Designing a small binder for the ferric uptake regulation protein

The target is the ferric uptake regulation protein (Fur) from Pseudomonadota, a regulator that controls iron-uptake genes in response to iron. The sequence used here may be only one domain of it.

Target sequence: MAHNHQHCIDTAITAAERICREQGLRFTESRKRVLKIIWDNHEAIKAYDILERLQKIDRSAKPPTAYRALDFLLENGFIHRIESLNSYIGCPNPDHTHHFQLLICEKCGLVKEMDVPDLAEQLKSAAEKHNFTMHQQVIEVHGLCQECQSN

The site is mostly helical. Its helices offer Tyr48, Pro64, Tyr67 and Leu70 as greasy or aromatic surface, with charged Arg68, Asp71 and Glu75 among them. Loop residues Arg26 and Lys62 add positive charge, and strand residues Arg81, Asn86 and Tyr88 complete the surface.

The binder is a 63-residue miniprotein whose strands and loops supply the contacts. Swaps are tried in turn, each on the best design so far.

Starting binder: GYYLYEVWYYEEEDAVIRVYRKRDRDEDGRPRLRDKIEITRYSPKKGRYVQTYIDSIYYLPPQ

Modelled complex:
């Protein structure tokens, strides 16, 4: 398996540019840089680390530059916030989806998306039994990745 | 608690960013600054004002 990190970044940026163009959104240089920083990190990344890396690229960058970019990227589905880690990851499928099932390593912060389509449908059905319309679900499963299990 | 540390206004976006700051220690006694950032802006997509919350934690250097 080839894990070309630069290719993943390039793919994510190209997708974001296309989506922004289609939706009439401004994909500013600041928003692009922040998305690159998030995708360049192997683990989920925190807001202050994003600002620090942004300042290495542009020493004049102020904290709101990072916060405004995060707000934009979250709103438009280009990144996800992992509530339990207070951290951000890139969304590999920004064209949709409203269902995110994540495996989170408690030791190293590795995040992997889990594809369990039957689970999303079961949750939707269960919510309907409670007269609740499900628009989105986020499932965070905490544990240890393969590498951290061997330590 | 938290106190209002900074307020930033962005007229073009009709956005206000409020930074609430708290000085505390973590479970291991390490001193830290915790910022809760509240971004309030008009969302044309949703047709209303929305709020986004960001937590930012900065650990002070030892000694």
């Amino acid at each position: 398996m080839a894990h070309n990190h630069q290719h993943c970044i390039d793919t994510a940026i190209t997708a974001a540019e296309r989506i922004c163009r289609e939706q009439g959104l401004r994909f500013t240089e600041s928003r692009k840089r922040v998305l690159k920083i998030i995708w360049d990190n192997h683990e989920a990344i925190k807001a202050y680390d994003i600002l620090e890396r942004l300042q290495k690229i542009d020493r004049s960058a102020k904290p709101p530059t990072a916060y405004r970019a995060l707000d934009f990227l979250l709103e438009n589905g280009f990144i996800h916030r992992i509530e339990s880690l207070n951290s951000y990851i890139g969304c590999p499928n920004p064209d949709h989806t409203h269902h995110f099932q994540l495996l989170i390593c408690e030791k190293c912060g590795l995040v992997k998306e889990m594809d369990v389509p039957d689970l999303a449908e079961q949750l939707k059905s269960a919510a309907e039994k409670h007269n609740f319309t499900m628009h989105q679900q986020v499932i965070e499963v905490h544990g240890l990745c393969q590498e951290c299990q061997s330590n | 608690g938290y106190y209002l540390y900074e307020v930033w206004y962005y007229e073009e976006e009709d956005a206000v960013i409020r930074v609430y700051r708290k000085r505390d220690r973590d479970e291991d006694g390490r001193p830290r600054l915790r910022d809760k950032i509240e971004i309030t802006r008009y969302s044309p997509k949703k047709g209303r004002y929305v709020q986004t919350y960001i937590d930012s934690i900065y650990y002070l250097p030892p000694q």

Every structure and outcome below is a model's computed opinion of the interface, not a laboratory measurement.

1. Does the binder bind the target better with S43K, a swap on strand 3?
Result: No, worse, by prediction. The model can't settle on a placement for residue 43 against the target, either as the original serine or as lysine. With no reliable contacts to compare, the structures don't explain the drop. The starting binder remains the best design so far.

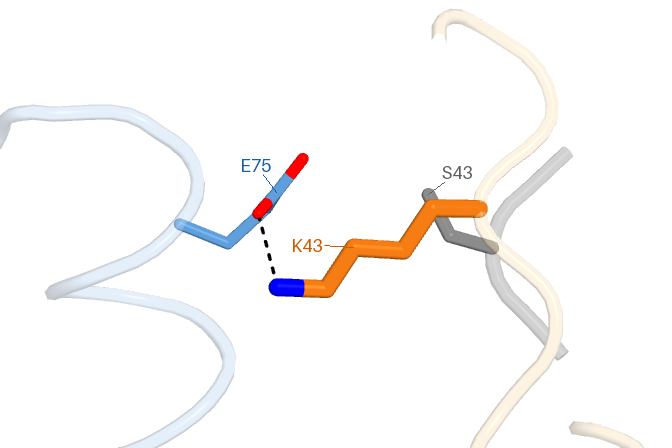
Close-up of S43K, with the old side chain in gray, the new one in orange and the target's Glu75 in blue. Each close-up shows one of several predicted models, with close polar atoms joined by dashes; the text counts only contacts that most of the models share.

2. Does E13D make this binder a better binder?
Result: Yes, it is predicted to. Glu13 sits in a loop and has no dependable placement in the starting design. Asp13 is modelled in a salt bridge with the target's Arg68. Both side chains are acidic, so charge alone can't explain the gain; the shorter side chain may simply suit this spot better. The E13D design becomes the best design so far.

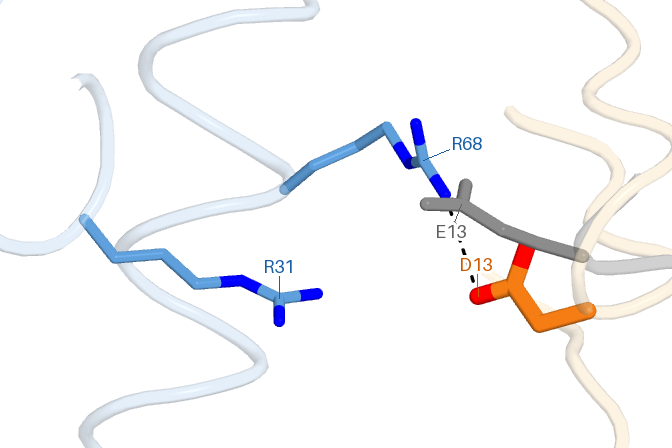
Close-up of E13D near the target's Arg31 and Arg68.

3. Does the W8F variant hold on to the target more tightly?
Result: Seemingly not; its predicted grip loosens. Trp8, on strand 1, lies against the target's Pro64, and Phe8 does the same. The contact survives in kind, so the likely cost is the smaller aromatic surface that phenylalanine offers. Trp8 stays in the best design so far.

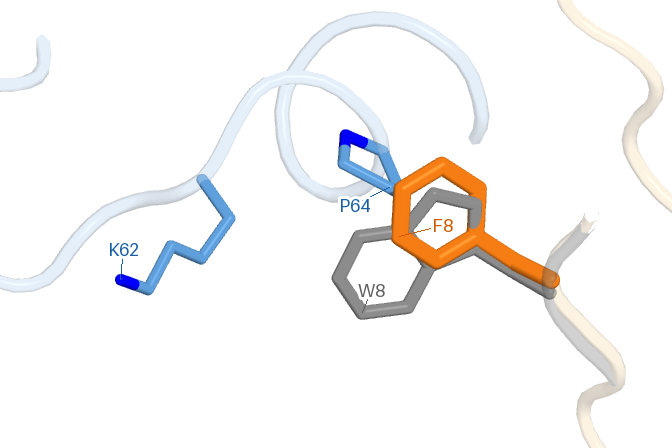
Close-up of W8F near the target's Lys62 and Pro64.

4. Indicate whether I54V raises, lowers, or preserves binding to the target.
Result: Lowers it, and by a lot, in the prediction. Ile54, on strand 4, nestles against the target's Tyr67 and Leu70. With Val54 the model no longer finds a reliable placement. The swap removes just one carbon, which suggests that this greasy contact depends on isoleucine's full size. Ile54 is kept.

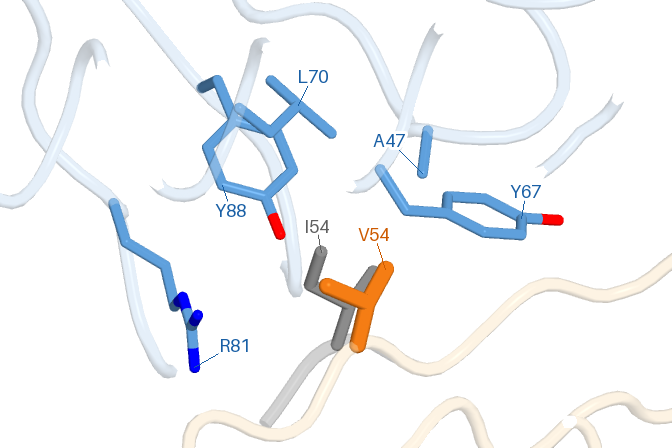
Close-up of I54V near the target's Ala47, Tyr67, Leu70, Arg81 and Tyr88.

5. Does the binder bind the target better with I39N, a swap on strand 3?
Result: No, about the same, as predicted. Ile39 rests against the target's Tyr67 and Asp71; Asn39 instead hydrogen-bonds to Asp71. Elsewhere, the binder's Lys45 gains a hydrogen bond to the backbone of the target's Glu75, while Ile17 loses its contact with Pro64 and Arg41 its packing against Asp71. The polar gains may roughly offset the lost packing. The swap isn't carried forward.

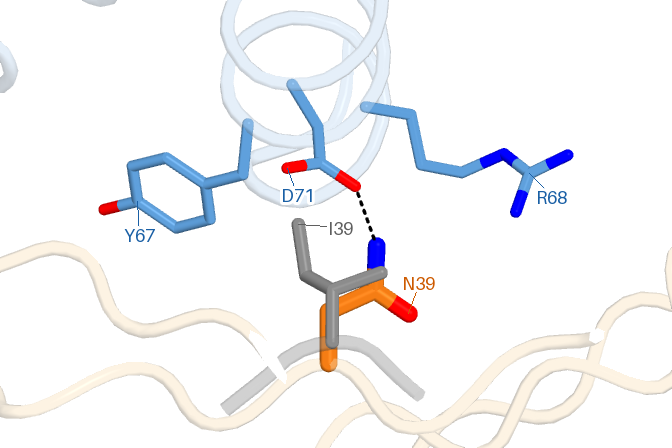
Close-up of I39N near the target's Tyr67, Arg68 and Asp71.

6. Does D13G make this binder a better binder?
Result: No, a much worse one, according to the model. Asp13 forms a salt bridge with the target's Arg68. Glycine has no side chain with which to replace it, and the model loses its reliable placement. Losing the negative charge opposite an arginine is the likely reason. Asp13 stays.

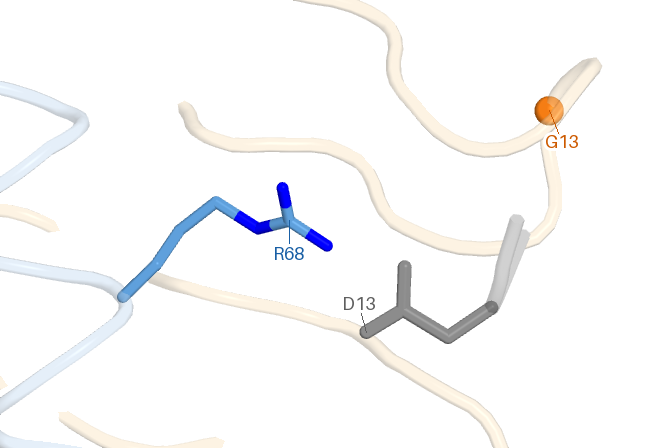
Close-up of D13G, the variant laid onto the earlier design's pose, with the target's Arg68.

7. Does the E12V variant hold on to the target more tightly?
Result: Seemingly not; its predicted grip loosens. Glu12 is a loop residue in a salt bridge with the target's Arg26. Val12 makes only slight contact with that arginine. An uncharged, greasy side chain can't pair with a positive charge, which probably accounts for the loss. Glu12 is kept.

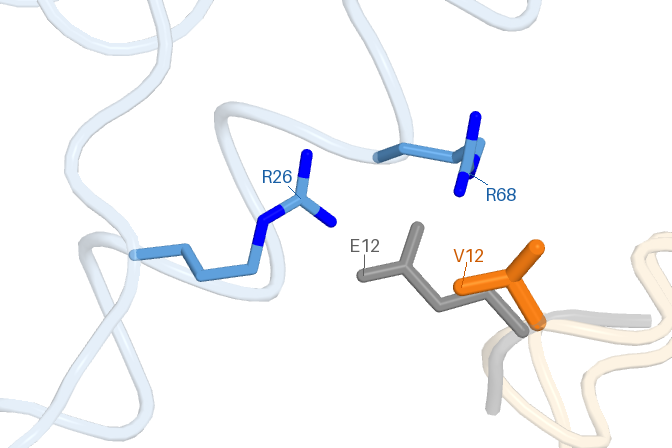
Close-up of E12V near the target's Arg26 and Arg68.

8. Indicate whether E12T raises, lowers, or preserves binding to the target.
Result: Lowers it strongly, by prediction. The same salt bridge between Glu12 and the target's Arg26 is at stake. Threonine is polar but uncharged, and with it the model has no dependable placement to offer. Polarity without charge seems not to be enough here. The best design so far still carries Glu12.

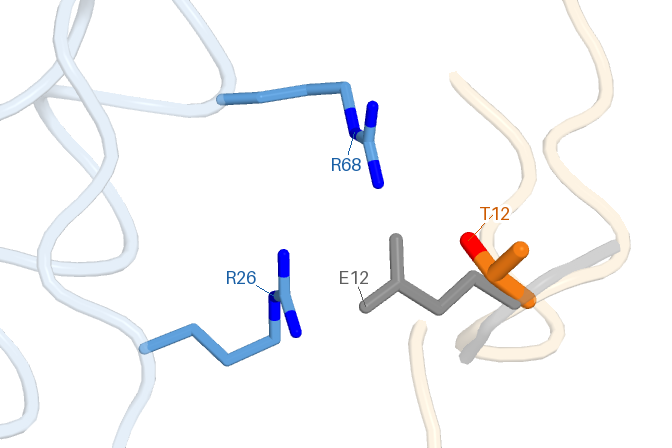
Close-up of E12T near the target's Arg26 and Arg68.

9. Does the binder bind the target better with Y58I, a swap on strand 4?
Result: Yes, better, in the model's view. Tyr58 lies against the target's Tyr48, and Ile58 keeps that contact. The listed contacts therefore don't explain the gain, though they do suggest that an aromatic ring isn't required at this position. Y58I joins E13D in the best design so far.

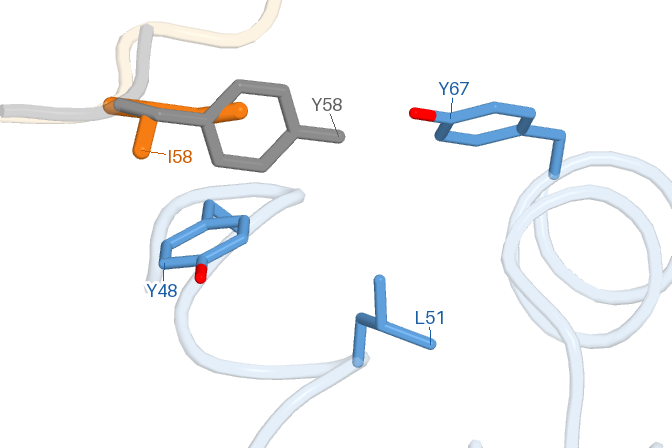
Close-up of Y58I near the target's Tyr48, Leu51 and Tyr67.

10. Does D35E make this binder a better binder?
Result: No, a far worse one, as predicted. Asp35, on strand 3, only grazes the target's Tyr67, whereas Glu35 gains a hydrogen bond to it. Meanwhile the binder's Asp55 loses its contact with the target's Asn86. That one loss hardly seems enough to explain so large a drop, so the cause remains open. Asp35 stays.

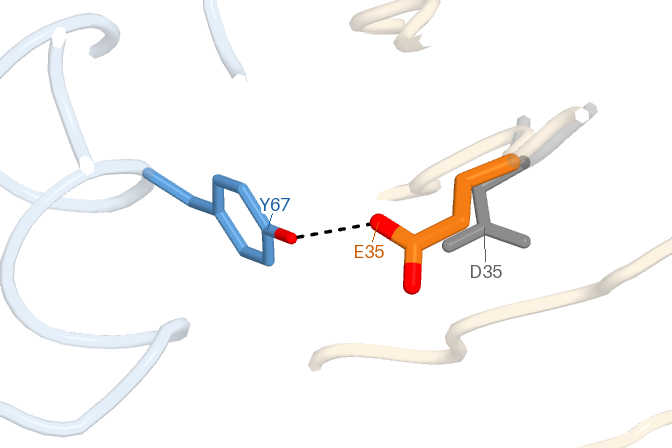
Close-up of D35E near the target's Tyr67.

11. Does the E12I variant hold on to the target more tightly?
Result: Seemingly not; its predicted grip loosens greatly. In this comparison, Glu12 is modelled in a salt bridge with the target's Arg68 rather than Arg26, so its partner isn't fixed. Ile12 has only a marginal contact with Arg68. As with valine, a greasy side chain can't supply the negative charge. Glu12 is kept again.

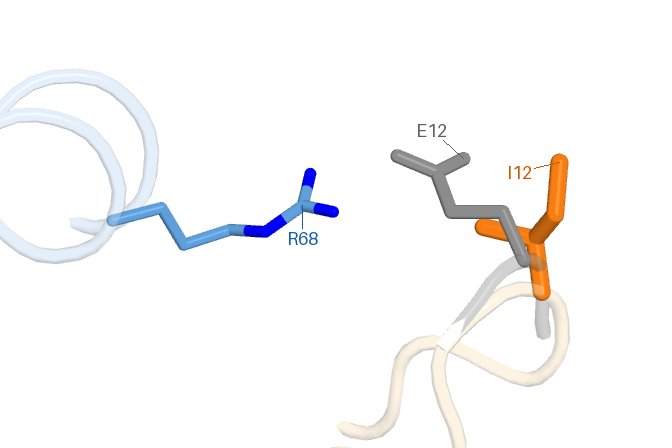
Close-up of E12I near the target's Arg68.

12. Indicate whether I58Q raises, lowers, or preserves binding to the target.
Result: Raises it, by prediction. Ile58 rests against the target's Tyr48. Gln58 keeps that contact and adds a hydrogen bond to the same tyrosine, while the binder's Lys45 gains one to the target's Asn76. A side chain that can both pack and hydrogen-bond plausibly suits a tyrosine. The best design so far now has Gln58 in place of Ile58, alongside Asp13.

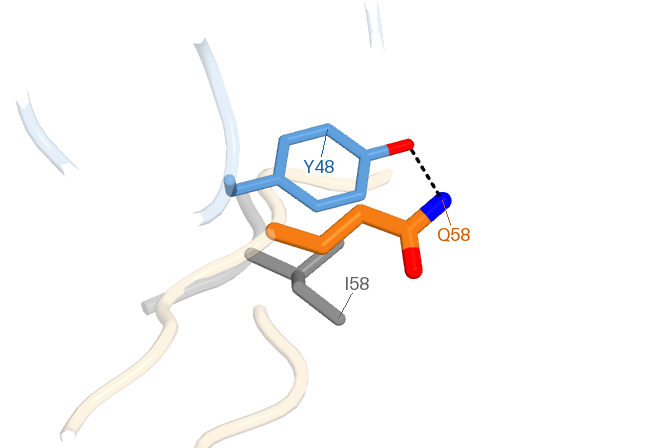
Close-up of I58Q near the target's Tyr48.

13. Does the binder bind the target better with T52V, a swap on strand 4?
Result: No, worse, the model predicts. Thr52 both touches and hydrogen-bonds to the target's Asp71; Val52 keeps only the touch, since its side chain has no hydroxyl. Other links go too: Glu12 to Arg26, Lys45 to Asn76 and Gln58 to Tyr48. Lys45 picks up a hydrogen bond to the backbone of Glu75 instead. Lost polar contacts are the likely cost, and Thr52 stays.

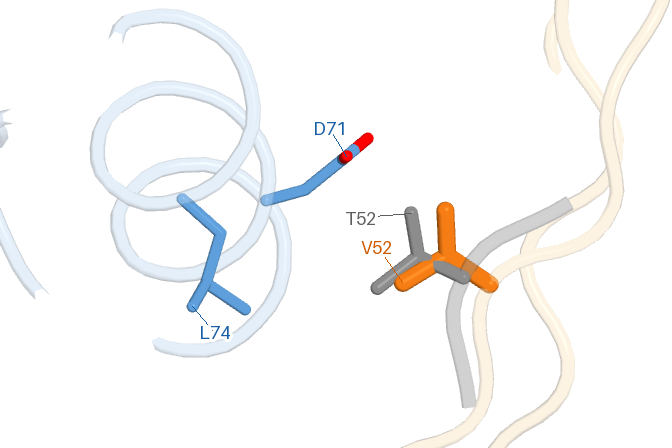
Close-up of T52V near the target's Asp71 and Leu74.

14. Does I54N make this binder a better binder?
Result: No, a much worse one, by prediction. Ile54 sits against the target's Tyr67 and Leu70, and with Asn54 the model finds no trustworthy placement. A polar side chain is probably a poor match for this greasy patch. Ile54 is retained.

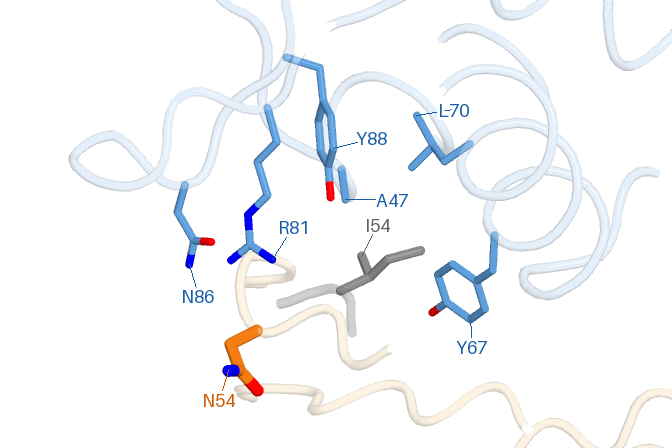
Close-up of I54N, the variant laid onto the earlier design's pose, with the target's Ala47, Tyr67, Leu70, Arg81, Asn86 and Tyr88.

15. Does the S43V variant hold on to the target more tightly?
Result: Seemingly not; its predicted grip loosens. Ser43 now has a modelled hydrogen bond to the target's Glu75. Val43, whose side chain can't form one, has no steady contact. The binder's Lys46 gains a salt bridge with Glu75, but Lys45 loses its hydrogen bond to Asn76. The new charge pair doesn't appear to make up for the losses. Ser43 stays.

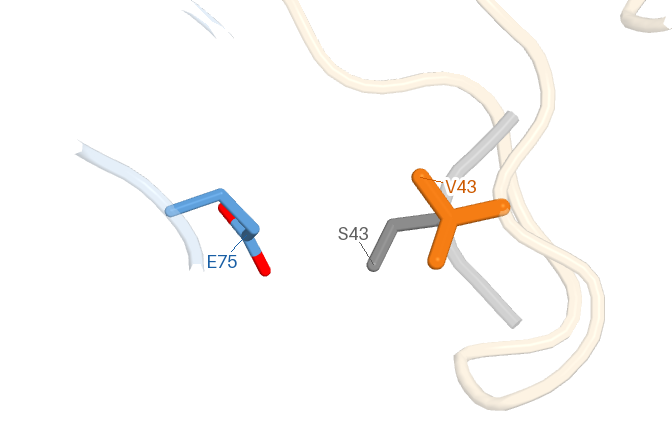
Close-up of S43V near the target's Glu75.

16. Indicate whether R41Q raises, lowers, or preserves binding to the target.
Result: Lowers it sharply, in the prediction. Arg41, on strand 3, forms salt bridges with the target's Asp71 and Glu75 and also lies against Asp71. With Gln41, no reliable placement remains. Glutamine is polar but carries no positive charge to answer two acids, which likely explains the fall. Arg41 is kept.

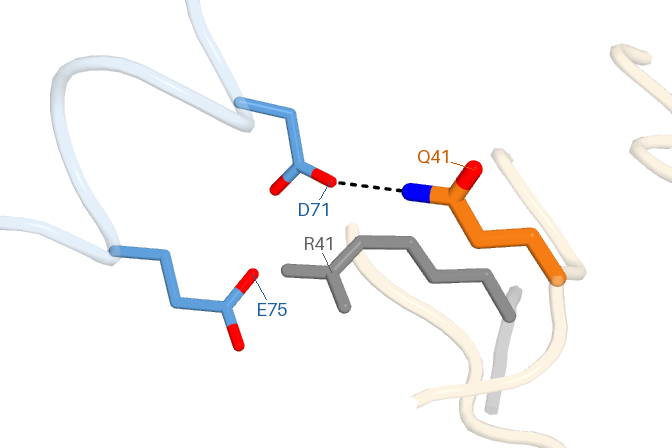
Close-up of R41Q near the target's Asp71 and Glu75.

17. Does the binder bind the target better with V19I, a swap on strand 2?
Result: No, about the same, as computed. Val19 and Ile19 both make only slight contact with the target's Tyr67. Elsewhere, the binder's Ser56 gains a hydrogen bond to Tyr67 and Asp55 loses its contact with Asn86. A position this marginal may have little influence. Val19 remains in the best design so far.

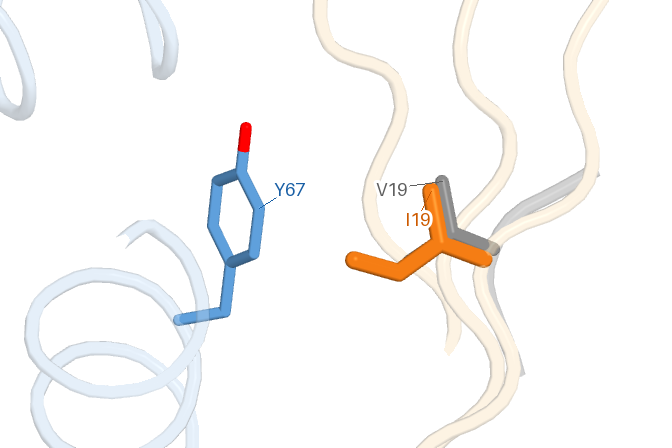
Close-up of V19I near the target's Tyr67.

18. Does I57F make this binder a better binder?
Result: No, a worse one, the model predicts. Ile57, on strand 4, has a faint contact with the target's Tyr48; Phe57 leans on the target's Lys46 instead. Glu12 gains a salt bridge with Arg68, while Lys45 loses its hydrogen bond to Asn76. These mixed changes don't clearly explain the result. Ile57 stays.

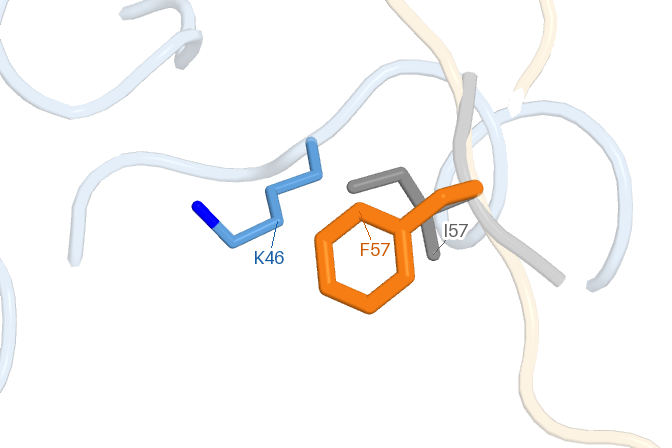
Close-up of I57F near the target's Lys46.

19. Does the W8Y variant hold on to the target more tightly?
Result: Seemingly not; its predicted grip stays similar. Trp8 covers the target's Lys62 and Pro64, while Tyr8 reaches only Pro64, and Ile17 loses its own contact with Pro64. Tyrosine's ring apparently keeps enough of the contact to hold the prediction level. The swap isn't adopted.

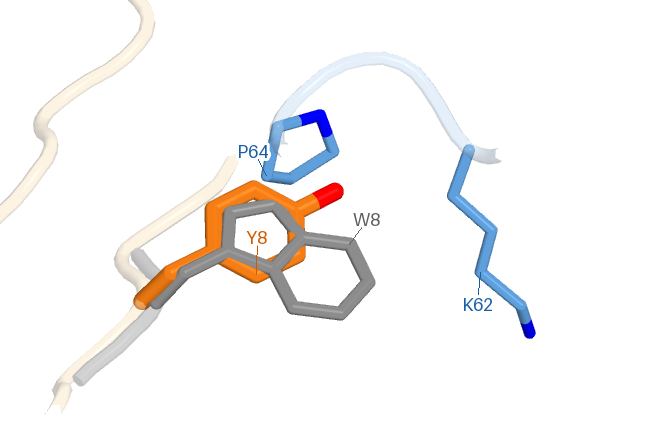
Close-up of W8Y near the target's Lys62 and Pro64.

The best design overall is the one reached with I58Q. It differs from the starting binder by E13D + Y58Q, and it is predicted to be far better than that start.

Final binder: GYYLYEVWYYEEDDAVIRVYRKRDRDEDGRPRLRDKIEITRYSPKKGRYVQTYIDSIQYLPPQ

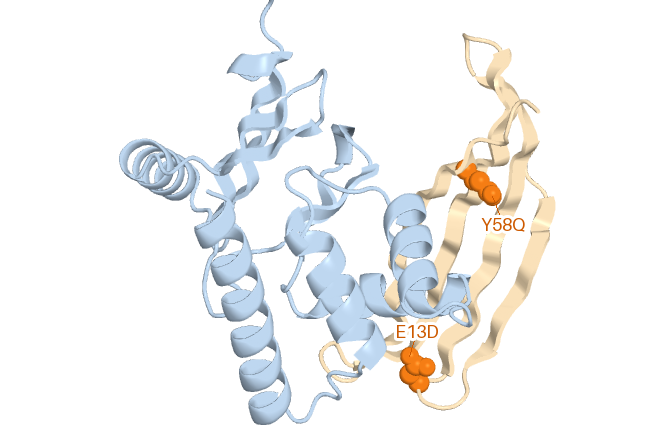
The whole final complex, with the target in pale blue, the binder in pale orange and the side chains that differ from the start as orange spheres.

What this target wants from a binder

The predictions favor a greasy center ringed by matched charges. At the center, position 54 wants isoleucine against Tyr67 and Leu70: both the slightly smaller valine and the polar asparagine fare far worse. Position 8 wants a broad aromatic side chain by Pro64, where tryptophan and tyrosine come out level and phenylalanine falls behind. Position 39 is more forgiving, as isoleucine and asparagine score alike.

Around that center, charge matters. Position 12 wants glutamate facing Arg26 or Arg68, since valine, threonine and isoleucine all lose ground. Position 13 favors aspartate by Arg68, over glutamate and especially glycine. Position 41 wants arginine facing Asp71 and Glu75; neutral glutamine isn't a substitute.

Small polar side chains suit positions 43 and 52, near Glu75 and Asp71, and valine is worse at both. Glutamine is the best of three choices at position 58, beside Tyr48. Tyr10, Ile17, Ile37 and Asp55 also touch the target in the final model, but no swap tests them directly.

The things to avoid are removing a charge that faces an opposite one, trimming or polarizing Ile54, and trading a hydrogen-bonding side chain for a greasy one at 43 or 52. D35E is a caution too: it gains a hydrogen bond and is still predicted far worse, so one new contact is no guarantee of a better design.